Mutating a minibinder against a DUF961 protein

The binder covered a stretch of beta strands on its target, a DUF961 domain-containing protein from Bacillales, together with the neighbouring loops and a short helix near the N terminus. This surface mixed exposed aromatic and aliphatic side chains with charged ones. The binder was a helical miniprotein of 69 residues. All structures here were predicted, and every verdict on binding came from computed assessments of their interfaces, not from measurement.

Target sequence: MSINVRDLLDASKLGKKGLVVEAPEPYTKYENGEKTDEIAGYRYQVILSASTWDKISIKVEESSPSIKKEQFQNDNPIPVIMEDLSANAYVTRDRRVGLSFKANSIHPEK

Starting binder: QTIEELEKAFAKGKDGFEEAVRIFRALMKEEGIELSESQAKETLNFWAEEEAEHGVTIEDQFELFLLLQ

A model of the two together, with the target as the first chain:
């Protein structure tokens, strides 16, 4: 019997609200172990204003972004709500643990 | 089946992907964990993405994945 470490990776403590600070950028789908030409979704740069105030990168699988480039006037951040934020851990060659974040959706608060 | 065999199949990219999926599922089954073909494919594609973005190794990812189960 062991503790399930995945249960300890609980992203809900990071809060649902954040600040998107850059236009989201597309990321590509990986299939059969290789990068494809298909867009898998969009990557958001989010400041965790409800918790740590760290900036993290969050991938959302979606056909189009919820926030467009023209909405960023003078680099003003856009308040958003994140649904079902989750984290997966990885280990780099330097033996450092990183977190990869996903959400089911990210939408402007208003 | 061994982690070295998984690494070799994975390193072939597309040409070794089906073999890598089969080996990965067999290794997890030895640990008492049944992965569907789709779960295994999703995981290995995630590792391919993380390798490209962060320079991970398959051995480290497998060990971490097993720990997180």
């Amino acid at each position: 019997m062991s503790i399930n470490v995945r249960d300890l990776l609980d992203a809900s403590k990071l809060g649902k609200k954040g600040l998107v600070v850059e236009a989201p950028e597309p990321y590509t789908k990986y299939e059969n172990g290789e990068k494809t030409d298909e867009i898998a979704g969009y990557r958001y740069q989010v400041i965790l204003s409800a918790s740590t105030w760290d900036k993290i990168s969050i991938k959302v699988e979606e056909s189009s972004p919820s926030i467009k480039k023209e909405q960023f006037q003078n680099d003003n951040p856009i308040p958003v709500i994140m649904e079902d934020l989750s984290a997966n851990a990885y280990v780099t060659r330097d033996r450092r643990v990183g977190l990869s974040f996903k959400a089911n959706s990210i939408h402007p608060e208003k | 089946q061994t982690i070295e065999e998984l690494e070799k199949a994975f390193a072939k990219g597309k040409d070794g992907f089906e073999e890598a999926v089969r080996i990965f599922r067999a290794l997890m089954k030895e640990e008492g964990i049944e992965l569907s073909e789709s779960q295994a494919k999703e995981t290995l594609n995630f590792w391919a993405e993380e390798e490209a973005e962060h320079g991970v190794t398959i051995e480290d990812q497998f060990e971490l994945f097993l720990l997180l189960q």

Initially, the binder's second and third helices met the target's loop from Tyr30 to Glu34. The third helix also reached across the strands, while the fourth lay along target residues Ala89 to Val91 and ended near Val5 and Leu9. Each variant was compared with the parent sequence, meaning the best design up to that point.

The first variant combined E49A in the third helix with L64Q in the fourth, and was predicted to reduce affinity greatly. Binder Glu49 had rested on target Tyr30 and formed a salt bridge with Lys59, while Leu64 had covered the target's Ala89 and Tyr90. The variant could not be placed reliably on the target. Losing either the charge pair or the hydrophobic cover might have been responsible.

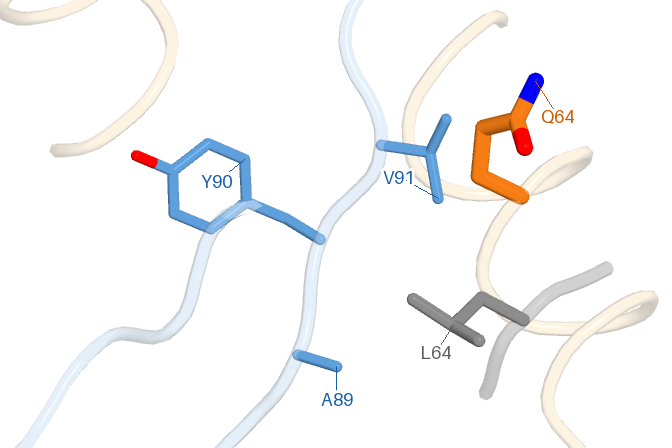
L64Q near target Ala89, Tyr90 and Val91, with the old side chain in gray, the new one in orange and target residues in blue. Only one of the repeated predictions is pictured each time, with dashes for its possible hydrogen bonds; the text goes by what most predictions agree on, which may be fewer bonds.

For binding, F17Y in the second helix together with E49L was computed to be highly detrimental. Binder Phe17 had lain against target Asn32 and Gly33. Tyrosine added a hydroxyl to that ring, and leucine could not replace the charge of Glu49. Again no trustworthy bound arrangement emerged, and the mutations could not be judged separately.

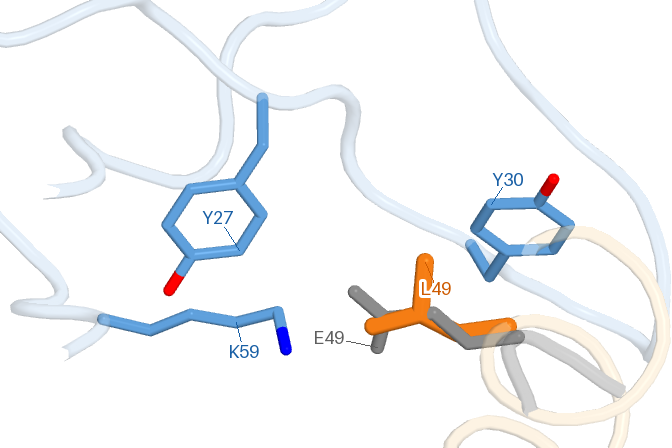
E49L near target Tyr27, Tyr30 and Lys59.

With E50D and E53D, both in the third helix, engagement with the target likely faded. Binder Asp53 kept the salt bridges of Glu53 to target Arg43 and Lys59. Glu50 had only grazed target Tyr90 and Ser100, and Asp50 grazed Ser100 alone. Shortening these acids changed the contacts too little to explain the decline.

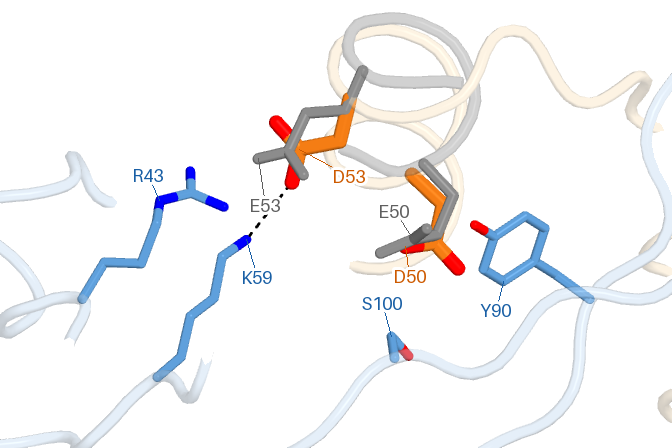
E50D and E53D with target Arg43, Lys59, Tyr90 and Ser100.

With F17Q alone in place, predicted binding was far weaker than for the parent sequence. The ring that had met target Asn32 and Gly33 became a flexible polar amide, and the binder's placement became uncertain. Glycine leaves its backbone exposed, so a flat ring probably suited this loop, though it may also have supported the binder's own fold.

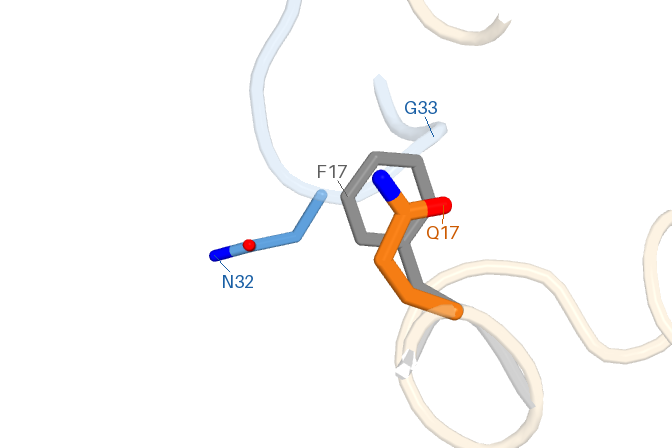
F17Q beside target Asn32 and Gly33.

Per the model, L64A probably lowered affinity. Binder Leu64 had touched both Ala89 and Tyr90 on the target strand, whereas alanine reached only Tyr90. A methyl group was presumably too small to bury this hydrophobic patch.

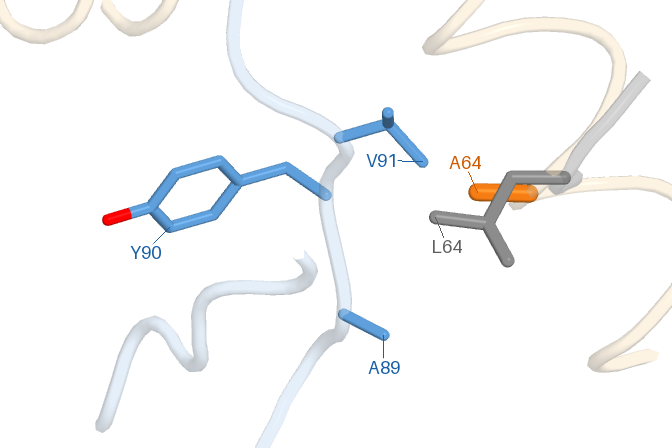
L64A facing target Ala89, Tyr90 and Val91.

The binder bearing K14I in the second helix and Q69G at the C terminus was expected to stick less well than the parent sequence. Ile14 retained the packing and backbone hydrogen bond that Lys14 had made with target Glu34. Binder Gln69 had brushed target Arg6, while Gly69 hydrogen bonded through its backbone to Asn4. Removing a positive charge near Glu34 may have mattered, but the contacts gave no clear reason.

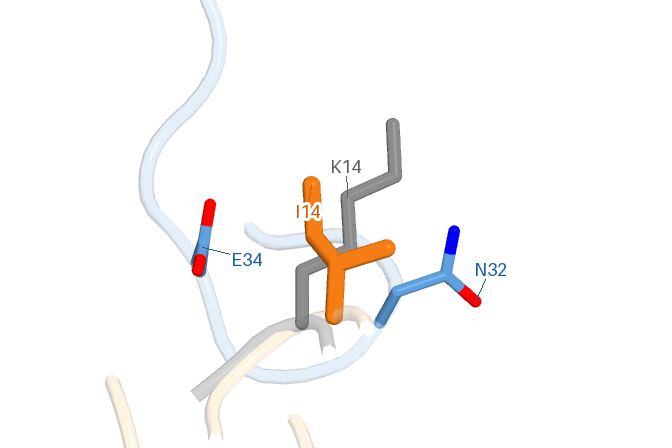
K14I beside target Asn32 and Glu34.

G13S, in a binder loop, and N45K, in the third helix, were together predicted to reduce affinity sharply. Gly13 had only skimmed target Asn32 and Glu34. Asn45 had been more involved, packing against target Tyr30 and Glu31 and hydrogen bonding to the backbone of Asn32 and Gly33. No dependable complex was predicted. A long lysine probably could not reproduce the amide's fit, although serine may have disturbed the binder's turn as well.

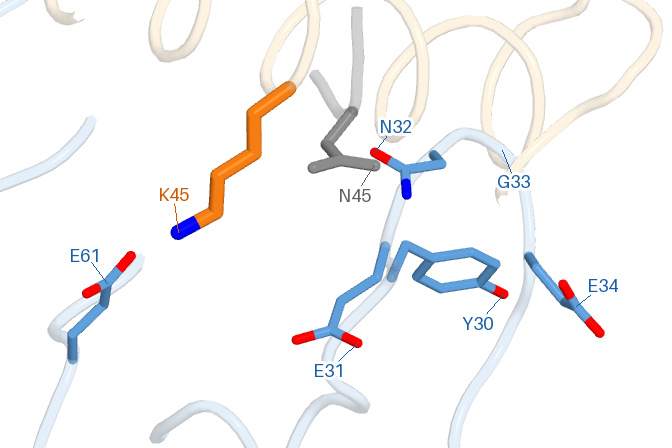
N45K among target Tyr30, Glu31, Asn32, Gly33, Glu34 and Glu61.

As far as binding went, T57S in the loop before the fourth helix, paired with L67Y in that helix, was modelled as beneficial. Binder Thr57 had lightly touched target Val91 and Arg93, whereas Ser57 made a backbone-to-backbone hydrogen bond with Val91. Tyr67 gave up leucine's packing on target Val5 and just brushed Arg6. Elsewhere, binder Glu51 gained a salt bridge with target Arg93, and Ala52 met target Tyr30. The gain may have come from a small resettling of the binder, and both mutations entered the parent sequence.

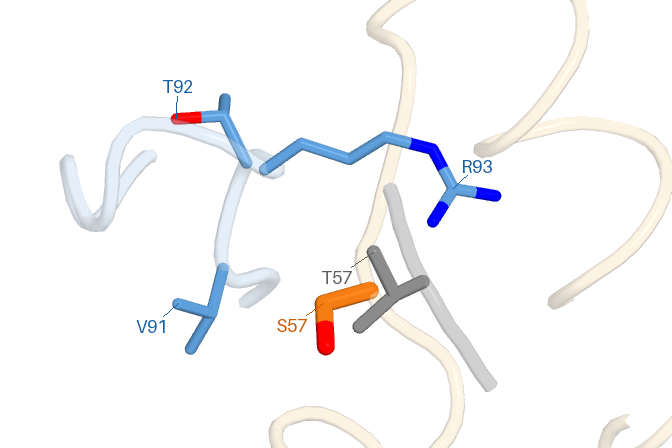
T57S beside target Val91, Thr92 and Arg93.

The variant with E7K in the first helix and E53T likely engaged the target more weakly. Binder position 7 made no consistent target contact with either side chain. Thr53, short and uncharged, lost the salt bridges to target Arg43 and Lys59, and a hydrogen bond from binder Glu50 to target Ser100 also vanished. Those losses offered a plausible cause, though E7K could have acted indirectly.

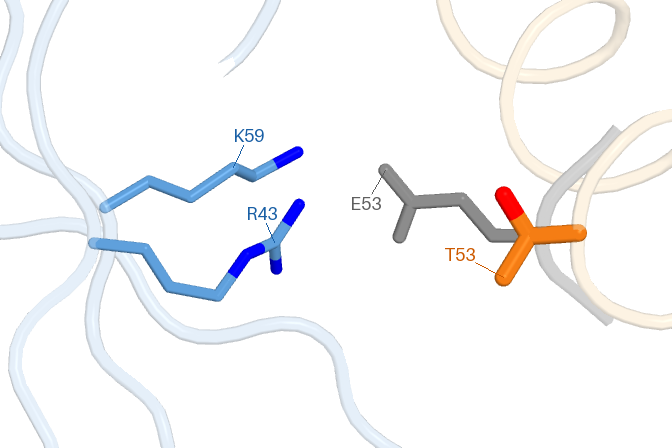
E53T near target Arg43 and Lys59.

With Q39E and H54E in the third helix, computed binding was about the same as for the parent sequence, which was retained. Binder position 39 stayed clear of the target. Glu54 both hydrogen bonded to target Tyr90 and packed against it, as histidine had, suggesting that either polar side chain could serve. Binder Phe46 gained contact with Tyr90, while the bonds from binder Glu51 and Gly55 to target Arg93 disappeared.

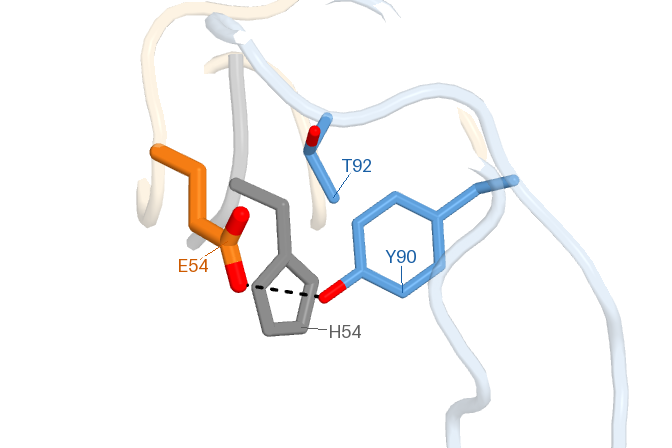
H54E beside target Tyr90 and Thr92.

According to the model, F17L with E53W probably lowered affinity a great deal. Binder Leu17 reached target Asn32 but no longer Gly33, and Trp53 replaced the salt bridges to target Arg43 and Lys59 with no lasting contact. Binder Asn45 also left target Tyr30, and Glu51 and Gly55 lost their bonds to target Arg93. Extra packing by binder Phe46 and Gln61 apparently could not compensate.

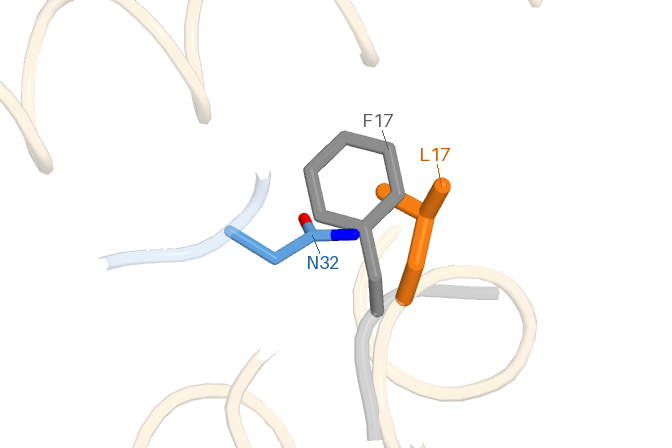
F17L beside target Asn32, with the old binder laid onto the new pose.

The binder carrying A48I and E51A, both in the third helix, was predicted to hold the target far less well. Ile48 touched target Tyr30 and Gly33, as alanine had, while Ala51 lost the salt bridge to target Arg93. Binder Ala52 and Val56 came off target Tyr30 and Tyr90, respectively, although Lys14 gained a salt bridge with target Glu34. The Arg93 bridge had already disappeared once without harm, so crowding by isoleucine may have contributed.

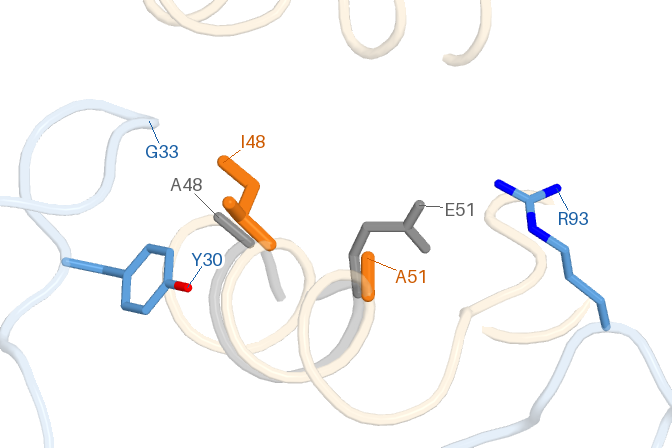
A48I and E51A with target Tyr30, Gly33 and Arg93.

E50K, compared with the parent sequence, was predicted to enhance affinity. Binder Glu50 had hydrogen bonded to target Ser100. Lys50 instead packed on target Tyr90, and binder Phe46 gained contact with Ala89 and Tyr90. The new positive charge sat close to target Lys59, however, and binder Glu53 lost its salt bridges. Better burial of the strand surface, helped by lysine's long aliphatic stem, may have outweighed these costs. E50K was carried forward.

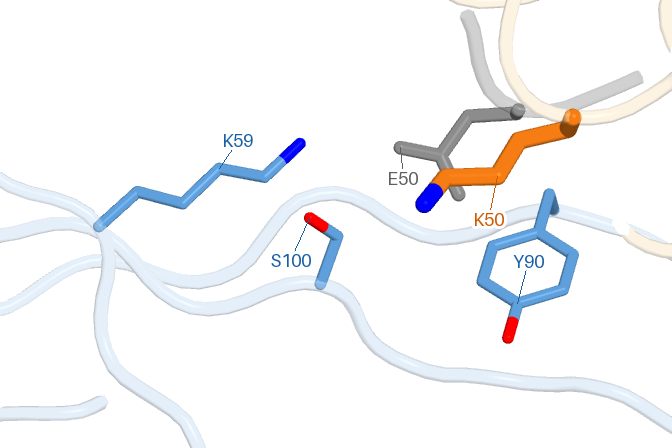
E50K with target Lys59, Tyr90 and Ser100.

For binding, the combination of N45E and K50Y was computed to be detrimental. Binder Glu45 kept a hydrogen bond to the backbone of target Asn32, but lost the one to Gly33 and the packing on Tyr30 and Glu31. Tyr50 rested on target Tyr90 and Ser100, and the salt bridges of binder Glu53 returned. Binder Ala48 and Leu64 left target Tyr30 and Tyr90, respectively. A looser hold on the loop was a plausible cause, though neither mutation was tested alone.

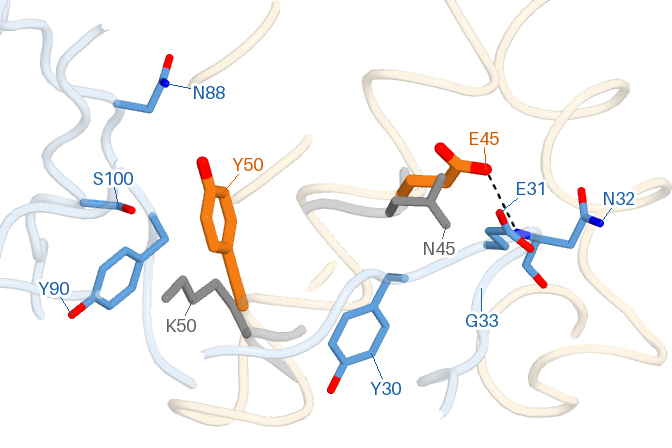
N45E and K50Y with target Tyr30, Glu31, Asn32, Gly33, Asn88, Tyr90 and Ser100.

The Y67R variant's engagement with the target likely remained steady, and tyrosine was kept. In this parent sequence, binder Tyr67 had made a backbone hydrogen bond to target Arg6, which Arg67 merely grazed. Small gains and losses elsewhere seemed to balance, suggesting that this edge position did not require an aromatic ring.

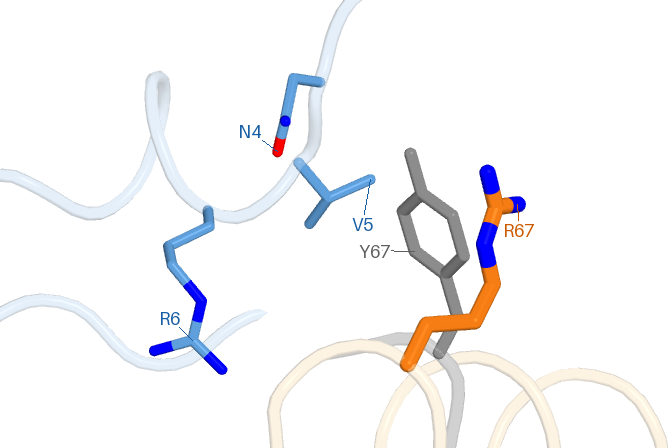
Y67R near target Asn4, Val5 and Arg6.

With S57F and L64I in place, modelled binding was stronger than for the parent sequence. Binder Ser57 had by then only skimmed target Arg93, whereas Phe57 packed against it, a pairing that suits an aromatic ring and arginine's flat, charged group. Ile64 kept leucine's contact with target Val91 and exchanged Ala89 and Tyr90 for Val97, so it remained in hydrophobic surroundings. Binder Gln61 also stopped packing on Tyr90. Either mutation could have supplied the gain, and both were adopted.

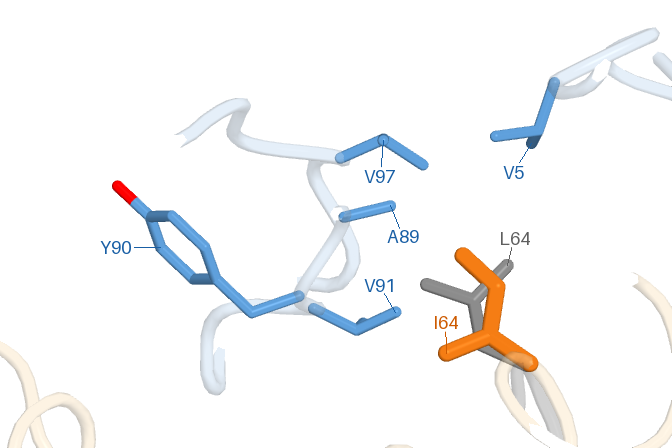
L64I among target Val5, Ala89, Tyr90, Val91 and Val97.

Per the model, F17K with G55K probably lowered affinity substantially. Binder Lys17 touched target Asn32 but missed Gly33. In the binder's loop, Gly55 had hardly met target Thr92 and Arg93, while Lys55 packed on Arg93 and hydrogen bonded to it through the backbone. This brought like charges together, and binder Glu51 lost its salt bridge to Arg93. Both the missing ring and the added charge could have hurt.

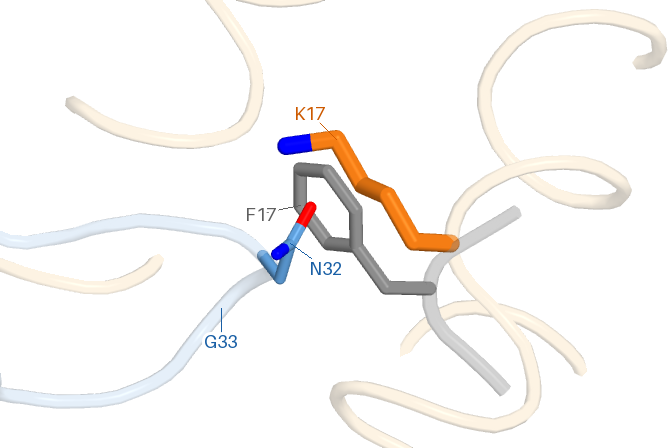
F17K beside target Asn32 and Gly33.

The binder bearing only F17R was expected to stick less well than the parent sequence. Arg17 kept contact with target Asn32 and lost Gly33, as leucine and lysine had. This supported the inference that the phenyl ring covered the loop better than a non-aromatic side chain.

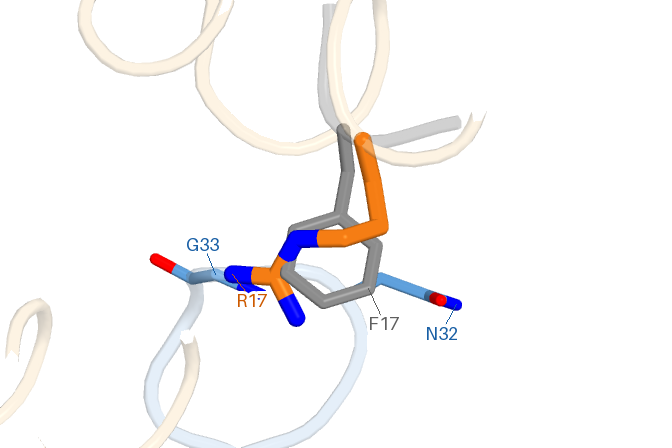
F17R beside target Asn32 and Gly33.

K14H with A48V was predicted to preserve affinity, and the parent sequence stayed unchanged. Binder His14 still packed on target Glu34 but lacked the salt bridge Lys14 made in this parent. Val48 retained alanine's contacts with target Tyr30 and Gly33, and binder Ala52 regained Tyr30. A modest increase in bulk at position 48 thus seemed tolerable, at least in this pairing.

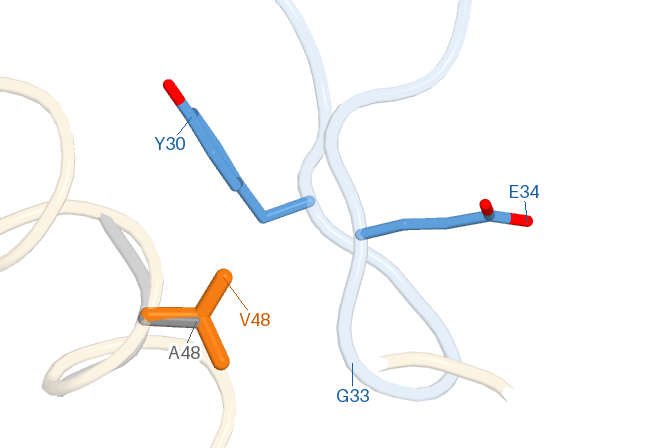
A48V with target Tyr30, Gly33 and Glu34.

The best design overall was the variant that introduced S57F and L64I. Relative to the start, it carried E50K, T57F, L64I and L67Y. It was predicted to bind far better than the starting binder, and its interface was modelled with confidence.

Final binder: QTIEELEKAFAKGKDGFEEAVRIFRALMKEEGIELSESQAKETLNFWAEKEAEHGVFIEDQFEIFLYLQ

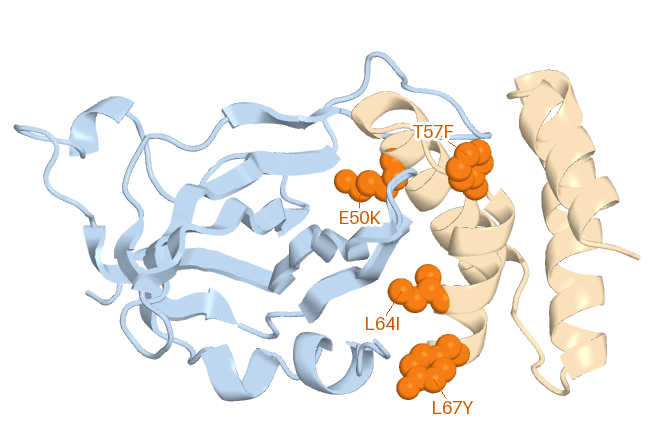
The final complex, with the target in pale blue, the binder in pale orange and side chains that differ from the start as orange spheres.

At the target's loop from Tyr30 to Glu34, the predictions favored phenylalanine at binder position 17, asparagine at 45 to hydrogen bond with the backbone, and a small residue such as alanine or valine at 48. They also favored keeping binder Glu49 against target Tyr30 and Lys59. The evidence was most direct for position 17, since the others were changed only in pairs.

Around target Tyr90, the favored design had an aromatic ring at binder position 46, which was never varied, lysine at 50 and a hydrogen-bonding side chain at 54. It flanked target Arg93 with binder Glu51 and Phe57, and placed a branched hydrophobic residue at 64 against target Val91 and Val97. Binder positions 14 and 67 accepted some substitution.

The predictions argued against replacing binder Phe17 or shrinking position 64 to alanine and, less directly, against changing Asn45, Glu49 or Glu53 or enlarging position 48 to isoleucine. Individual salt bridges came and went without consistently tracking the outcome, so close packing on the loop and strands appeared to be the better guide.